Designing a minibinder against a DsrE family protein

This site on a DsrE family protein from Bacteroidota poses a problem of mixed chemistry. It presents arginines, a cluster of glutamates, aromatic rings and a glycine-containing loop with backbone groups available for hydrogen bonding. A binder has to accommodate both signs of charge and cover nonpolar surface, while compensating any polar group it takes away from water.

Target sequence: MKYLTLLLFLISSELLAQERQNPIISPYGGIYDIPEAAVKADPNIDYKIVIDIVTENENPEEFNWSLNNVARLLNLHVVSGADPKKINVVLAIHGGATYAIAKDSIYKKKYGVNNPNNQLIKALKDAGVLLTVCGQSLISRKISVDEVNENVEIATSMLTTVTTCQLKGYAYLKF

Starting binder, 78 residues: SLSLAEKDRLAARLIRQIAEAARRGEPADPEVVRRLRQLEREFEAADYPGDTANVARHILKAVDRGDDDRIIFLAGFL

In silico complex, binder last:
Amino acid sequence: MKYLTLLLFLISSELLAQERQNPIISPYGGIYDIPEAAVKADPNIDYKIVIDIVTENENPEEFNWSLNNVARLLNLHVVSGADPKKINVVLAIHGGATYAIAKDSIYKKKYGVNNPNNQLIKALKDAGVLLTVCGQSLISRKISVDEVNENVEIATSMLTTVTTCQLKGYAYLKF
Amino acid sequence: SLSLAEKDRLAARLIRQIAEAARRGEPADPEVVRRLRQLEREFEAADYPGDTANVARHILKAVDRGDDDRIIFLAGFL
């Protein structure tokens, strides 16, 4: 009884001490490996993924958690066995999420603070993510192309980005 | 001394403990909260850009307000 209780306590303590990892993008999107997983990513699949990102920051001082979740997606696929050279992610940023990729001048005008997402956007770009913003969303928000983060490409629209990717065989996710 | 990466992992463990207490409707352990505040100050002093640092800053505000739903929501990103 005493040793069984101690053993259960030690096992629980080790599980609580499991480390977050960032196998491909750091220090963003930390995740845990699941060594017991029977359903894993496949190193032979070319992971072509277009991600619809529309949600505005709930708190403008926090990260855009949809953008942060892209970092988690990259790290999850790699830890699960996907080949990092075969992961091709395109972001279709539009709607209220458009402000998350605006320069500090626009972000501060809208929210009263500098854009907290700038380093995350750079890290995603450097990890090979193609970040795009809907040009229609820029027009409707009166954001000029010069006021968009330099790591983000201007697209005609989110709609054309998504359909073009899907017709090229991209899986679709919405964050 | 701990590296920023080691501090990041420690902070994530402390945040998980705070969220577990919030899910039970219980107050977080004061020592866990104290240690997380210390780490958050160290992240800020170092200009550490990791998402754990951003979560730590805002979870501590939620702890101060007793906002368990916000604690659970923010912890879900780590």

All structures and binding effects described here are computational predictions, not measurements.

In the starting model, binder helix 1 meets target E19, R20 and Y32, and a binder loop rests on target P27. Helix 3 runs from that proline toward target E61, E62, F63 and W65, while helix 4 reaches target E58, E62 and W65. Each design makes one or more swaps in the parent sequence, meaning the best sequence so far, and is compared with it.

1. R13M, in binder helix 1, is disfavored by the calculation. The arginine only grazes target L16, and the methionine finds no lasting partner. Elsewhere, binder D51 and N54 lose hydrogen bonds to the backbone of target P27 and E61, respectively. The cost may therefore be indirect, since the contacts at position 13 explain little.

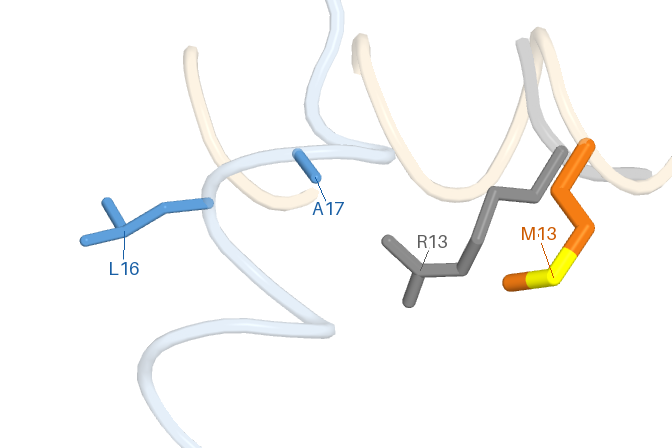
R13M near target L16 and A17, with the old side chain gray, the new one orange and target residues blue. In every panel, a dashed line is a polar contact in that particular model; the description keeps to bonds found in a majority of the models.

2. R70Y changes helix 4, and the calculation strongly disfavors it. In the parent sequence, the arginine forms salt bridges with target E58 and E62. With tyrosine, the binder cannot be placed reliably, so there are no new contacts to read. A likely reason is that a neutral ring cannot replace a positive charge between two carboxylates.

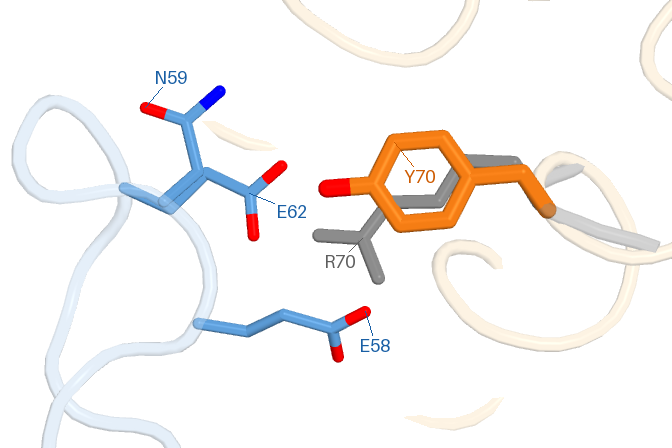
R70Y laid onto the parent's pose, beside target E58, N59 and E62.

3. The helix 1 swap D8Q is heavily disfavored. The aspartate pairs with the positive charge of target R20, whereas the glutamine design has no dependable pose. Glutamine is both neutral and one carbon longer, so the penalty could come from charge, reach or both.

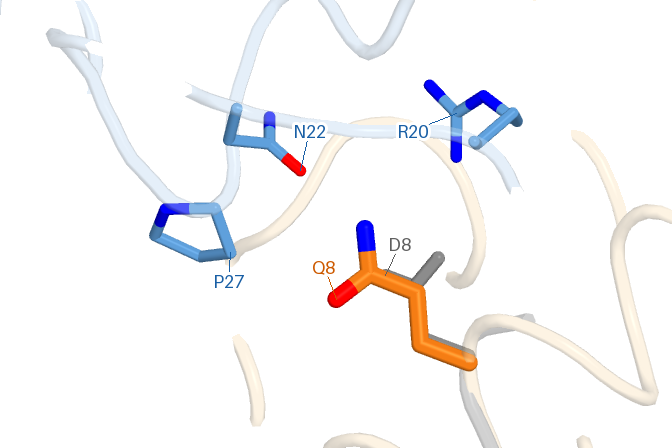
D8Q superimposed on the parent's pose, with target R20, N22 and P27.

4. With R70Q, the design is disfavored by a wide margin. Glutamine is polar and flexible, but it cannot reproduce the arginine's salt bridges to target E58 and E62, and the binder's placement becomes uncertain. Two quite different neutral residues now give the same result, which suggests that this acidic patch needs a positive charge on a long side chain.

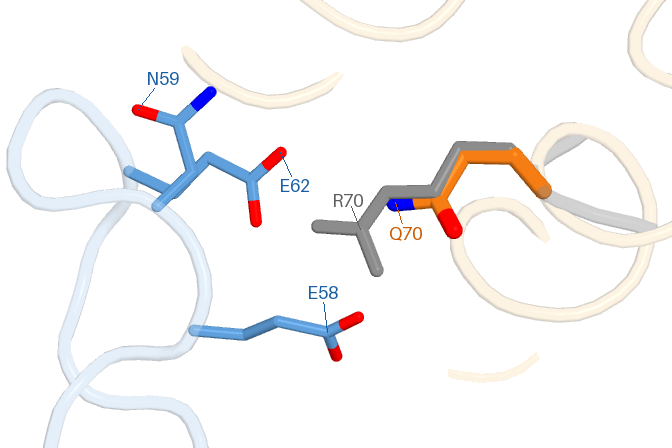
R70Q overlaid on the parent's pose, facing target E58, N59 and E62.

5. P49N and R70Y together are strongly disfavored by the calculation. The design gives up a loop proline that lies against target P27 as well as the arginine that bridges target E58 and E62, and no trustworthy pose emerges. R70Y is already very costly alone, so all that can be said of P49N is that it does not rescue it.

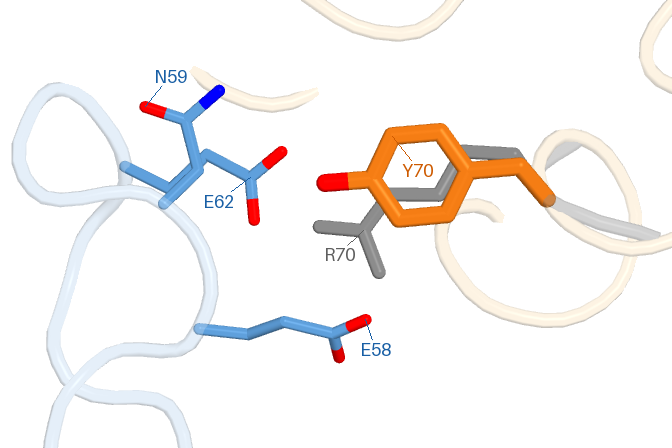
The R70Y swap of this design, set on the parent's pose near target E58, N59 and E62.

6. Pairing P49T in the loop with N54H in helix 3 gives a sharply disfavored design. Threonine trades the proline's contact with target P27 for hydrogen bonds to target Y28 and Q119. Histidine keeps the asparagine's packing against target E62 and F63 and adds W65, but of the two hydrogen bonds to the target backbone, at E61 and F63, only the second survives. Binder D51 gains a bond to the backbone of target G30 but stops packing against N68, and binder R70 loses target E58. New contacts need not make up for lost ones, though neither swap can be blamed separately.

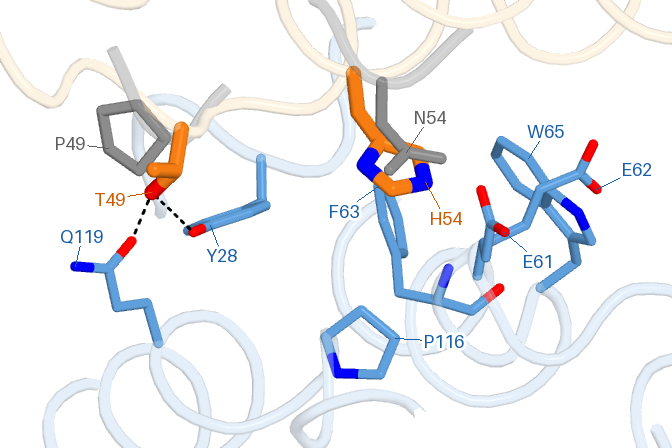
P49T and N54H among target Y28, E61, E62, F63, W65 and Q119.

7. The calculation strongly disfavors E20L combined with N54Q. Binder E20, in helix 1, has no persistent target partner, while binder N54 hydrogen-bonds to the backbone of target E61 and F63. The new complex is too uncertain to interpret. Lengthening the amide side chain could spoil those bonds, but this pair does not isolate that effect.

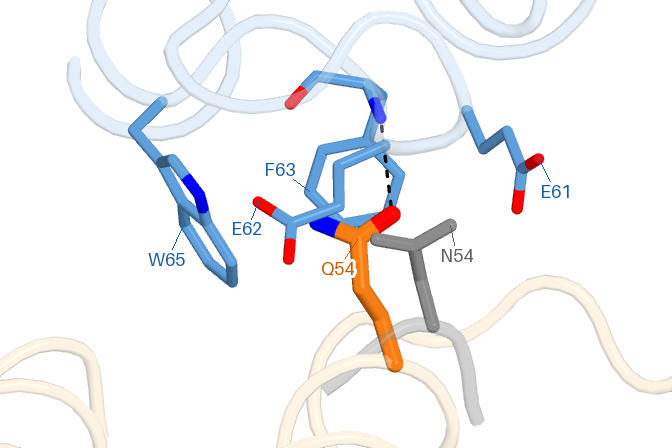
N54Q beside target E61, E62, F63 and W65.

8. R16Y with Y48L is also heavily disfavored. In the parent sequence, R16 of helix 1 hydrogen-bonds to target Y32, and the loop residue Y48 lies against target P27. The altered binder has no reliable placement. Aromatic rings often pack well against proline, so leucine may be a poor substitute, although the loss of the arginine could matter just as much.

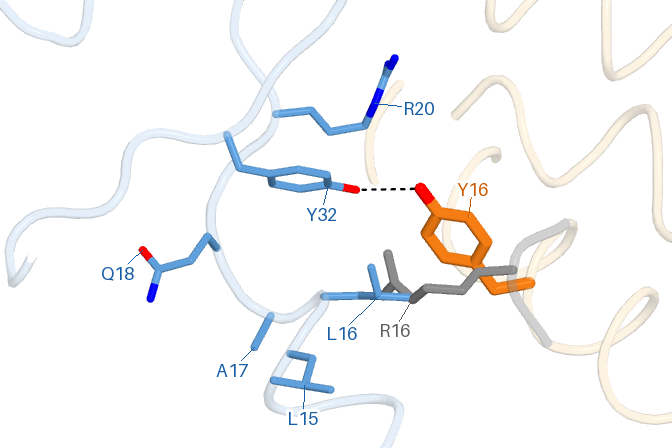
R16Y with nearby target residues, including L16, Q18, R20 and Y32.

9. Two helix 1 swaps, A12T and E20Q, are disfavored as a pair. The alanine only brushes target R20 and Y32, and threonine adds a hydrogen bond to that arginine. Binder position 20 makes no steady contact with either side chain. The backbone of binder L78 gains a bond to target Y32, but binder D51 loses its backbone bond to target P27. That bond also disappears in design 1, which hints that the seating of D51 matters more than an extra polar contact.

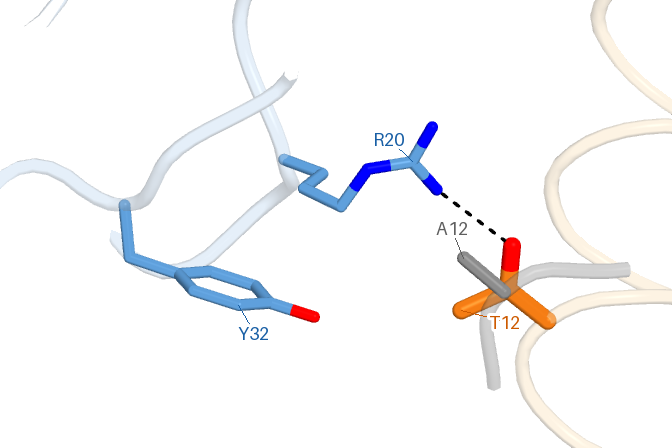
A12T next to target R20 and Y32.

10. T52V, in helix 3, is favored by the calculation and enters the parent sequence. Threonine hydrogen-bonds to target R20, whereas valine, of similar shape but with a methyl in place of the hydroxyl, hardly contacts it. Target W65 gains packing from binder N54 and loses it from binder L74. One reading is that a polar group here does not repay the cost of shedding its water.

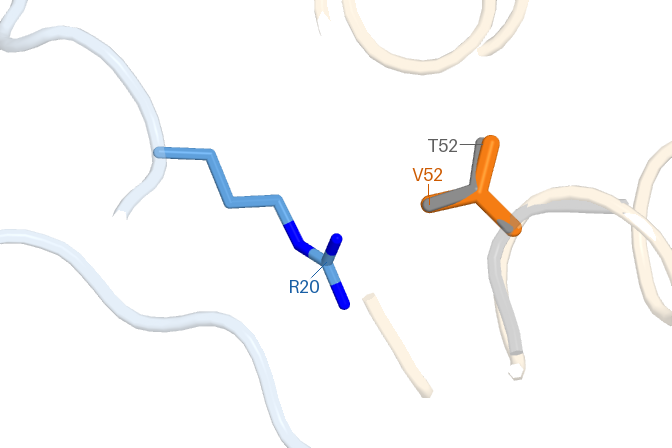
T52V alongside target R20.

11. On the new parent sequence, P49A is disfavored. The proline sits against target P27, while the smaller alanine only skims target P27, Y28 and Q119. Binder D51 and L78 each gain a hydrogen bond, but binder D8 loses its salt bridge, and binder N54 loses both its bond to target F63 and its contact with W65. Proline restricts the backbone, so it may help shape this loop as well as fill space.

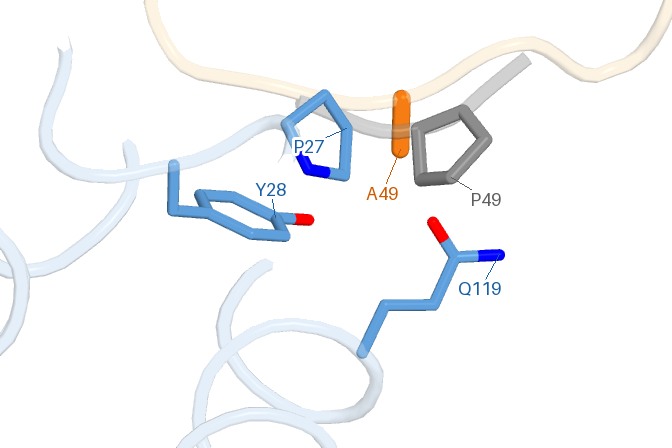
P49A near target P27, Y28 and Q119.

12. N54Q, now made alone, is strongly disfavored by the calculation. The asparagine lies against target E62, F63 and W65 and hydrogen-bonds to the F63 backbone. Glutamine retains only the packing with F63. Binder L78 also comes away from target R20, although binder D51 gains a bond to target G30. The amide is the same in both residues, so the extra carbon probably carries it out of position.

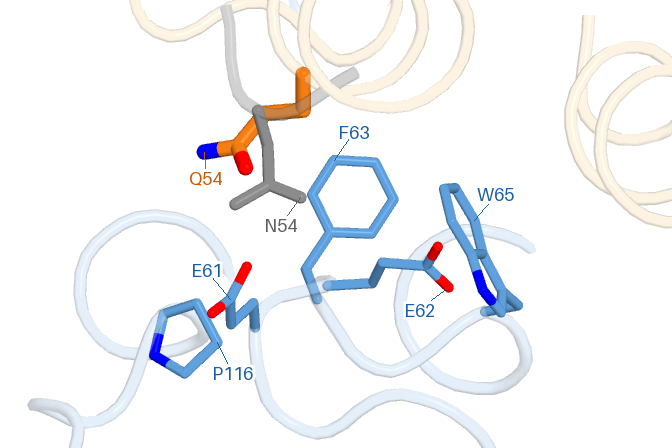
N54Q surrounded by target E61, E62, F63, W65 and P116.

13. The calculation favors F77K in helix 4, and the swap is carried forward with T52V. Both side chains rest against target W65, which lysine can do through its hydrocarbon stem. Its positive charge may also suit the tryptophan ring and the acidic surface nearby, though no new salt bridge appears. Binder D51 gains a bond to the backbone of target G30 and loses contact with F63. Binder D8 loses its salt bridge to target R20, so that pairing is evidently dispensable in this background.

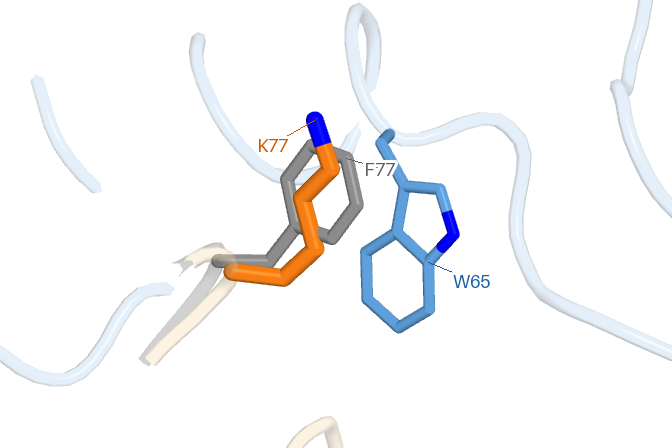
F77K beside target W65.

14. P49Y together with N54M is neither favored nor disfavored, and the parent sequence stays. Tyrosine contacts target Q119 where proline contacts P27. Methionine cannot make the asparagine's hydrogen bond to target F63, but it extends the packing from F63 alone to E62, F63 and W65. Meanwhile, binder D51 lets go of target N68, and binder H58 of target E61. Gains and losses may cancel, though the share of each swap is unknown.

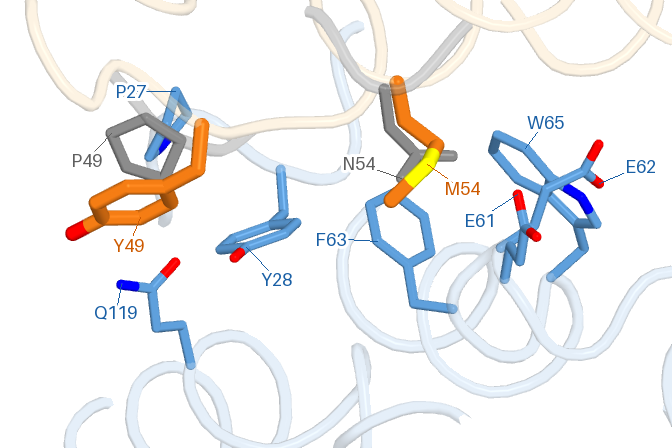
P49Y and N54M with target P27, Y28, E62, F63, W65 and Q119.

15. The combination of D8E and L78F is disfavored by a large margin. Either acid at binder position 8 makes only glancing contact with target R20 and P27. At the binder's C-terminus, phenylalanine keeps the leucine's packing against target R20, but a hydrogen bond from the binder backbone to target R72 disappears. Binder Y48 also leaves target P27, while binder R16 and D51 gain some packing. These modest changes do not clearly account for so large a penalty.

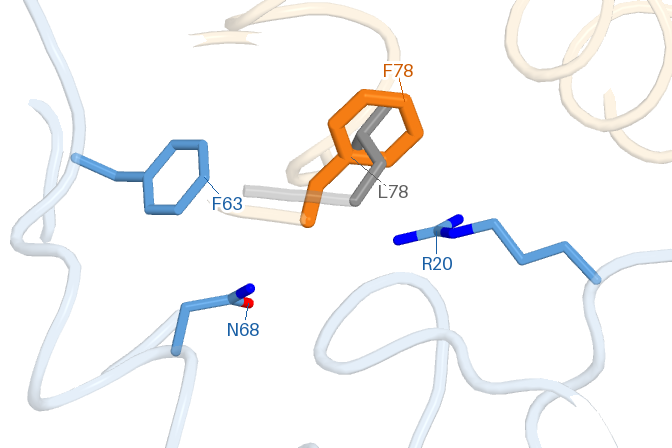
L78F near target R20, F63 and N68.

16. D51Q, in helix 3, is strongly disfavored by the calculation. The aspartate forms a salt bridge with target R20, hydrogen-bonds to target N68 and the backbone of G29 and G30, and nestles against Y28 and N68. Its own backbone bonds to that of target P27. With glutamine, the model settles on no convincing arrangement. A short carboxylate seems suited to serving the arginine and the glycine loop at once, in a way that a longer, neutral amide is not.

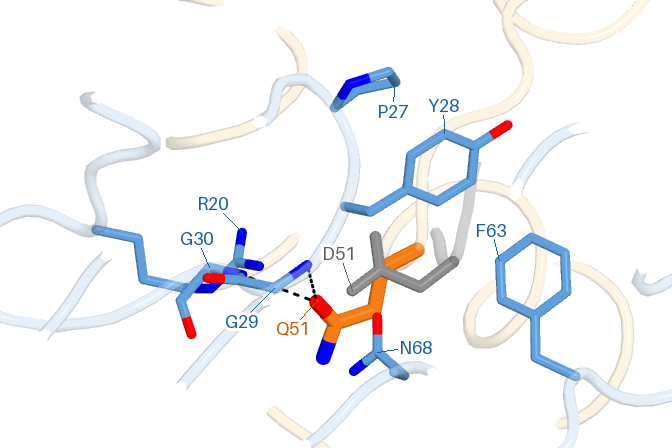
D51Q amid target R20, P27, Y28, G29, G30 and N68.

17. N54M and H58F, both in helix 3, are favored together and join the parent sequence. Methionine again exchanges a hydrogen bond for packing across target E62, F63 and W65. Phenylalanine lies against target E61 and E62, as the histidine does. Target E61 switches its salt bridge from binder K61 to binder R57, and binder D51 loses its hydrogen bond to target N68. Broader nonpolar coverage is a plausible explanation, but neither swap is tested alone, and N54M brings no net gain alongside P49Y.

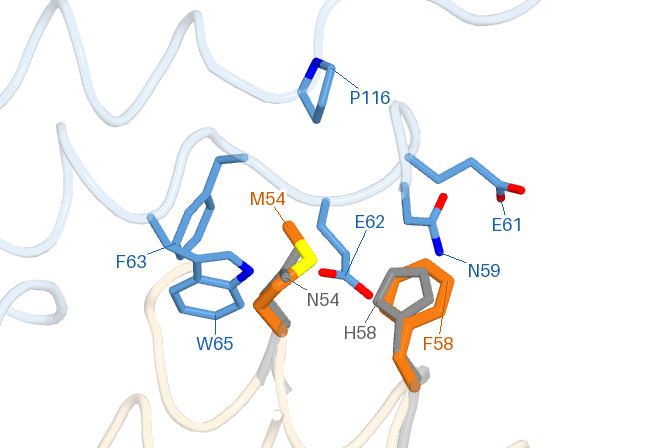
N54M and H58F facing target N59, E61, E62, F63 and W65.

18. The calculation disfavors V52E. Valine scarcely reaches target R20, whereas glutamate forms a salt bridge with it, and binder P49 and D51 pick up contacts too. However, salt bridges from binder R13 to target E19 and from binder R57 to target E61 are lost, along with the packing of binder V55 against target W65. As with threonine, a polar partner for target R20 fares worse here than valine, perhaps because it is costly to remove from water or shifts the binder's seating.

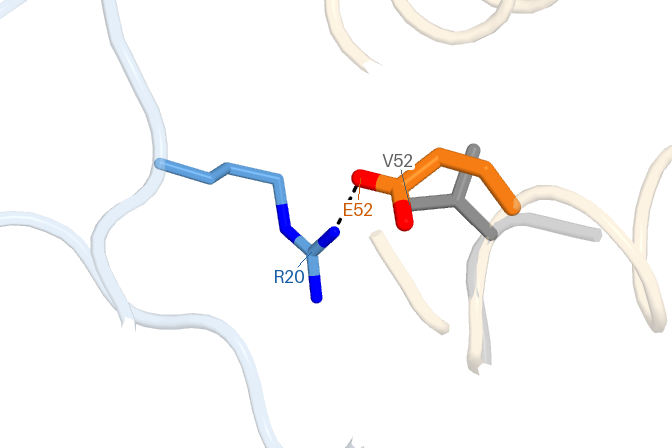
V52E next to target R20.

The best sequence overall is design 17, which carries T52V, N54M, H58F and F77K. The calculation strongly favors it over the start, and its interface is predicted with confidence.

Final sequence: SLSLAEKDRLAARLIRQIAEAARRGEPADPEVVRRLRQLEREFEAADYPGDVAMVARFILKAVDRGDDDRIIFLAGKL

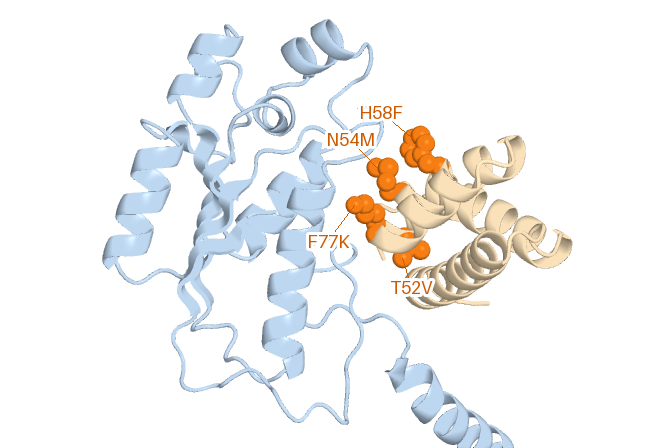
The whole final complex, with the target pale blue, the binder pale orange and side chains that differ from the start shown as orange spheres.

For this target, the predictions favor a binder with two charged anchors. One is a short acid at position 51, which meets target R20 and the loop from P27 to G30. The other is an arginine at position 70, which spans target E58 and E62. Between them, helix 3 does best with a largely nonpolar face: valine at 52, and methionine at 54 together with phenylalanine at 58, the pair covering target E61, E62, F63 and W65. Binder V55 also contacts that tryptophan, as does position 77, where lysine is preferred to phenylalanine.

Around this center, the favored model keeps binder Y48 and P49 against target P27, binder R9 and R13 at target E19, binder R16 at target Y32, binder R57 at target E61 and binder L78 against target R20. Aspartate remains the preferred residue at binder position 8, even without a lasting salt bridge. The predictions argue against neutral replacements for either anchor, glutamine at 8 or 54, methionine at 13 and alanine at 49. They also give no support to adding polar partners for target R20 from binder positions 12 or 52, where the extra bond forms but the design is still disfavored.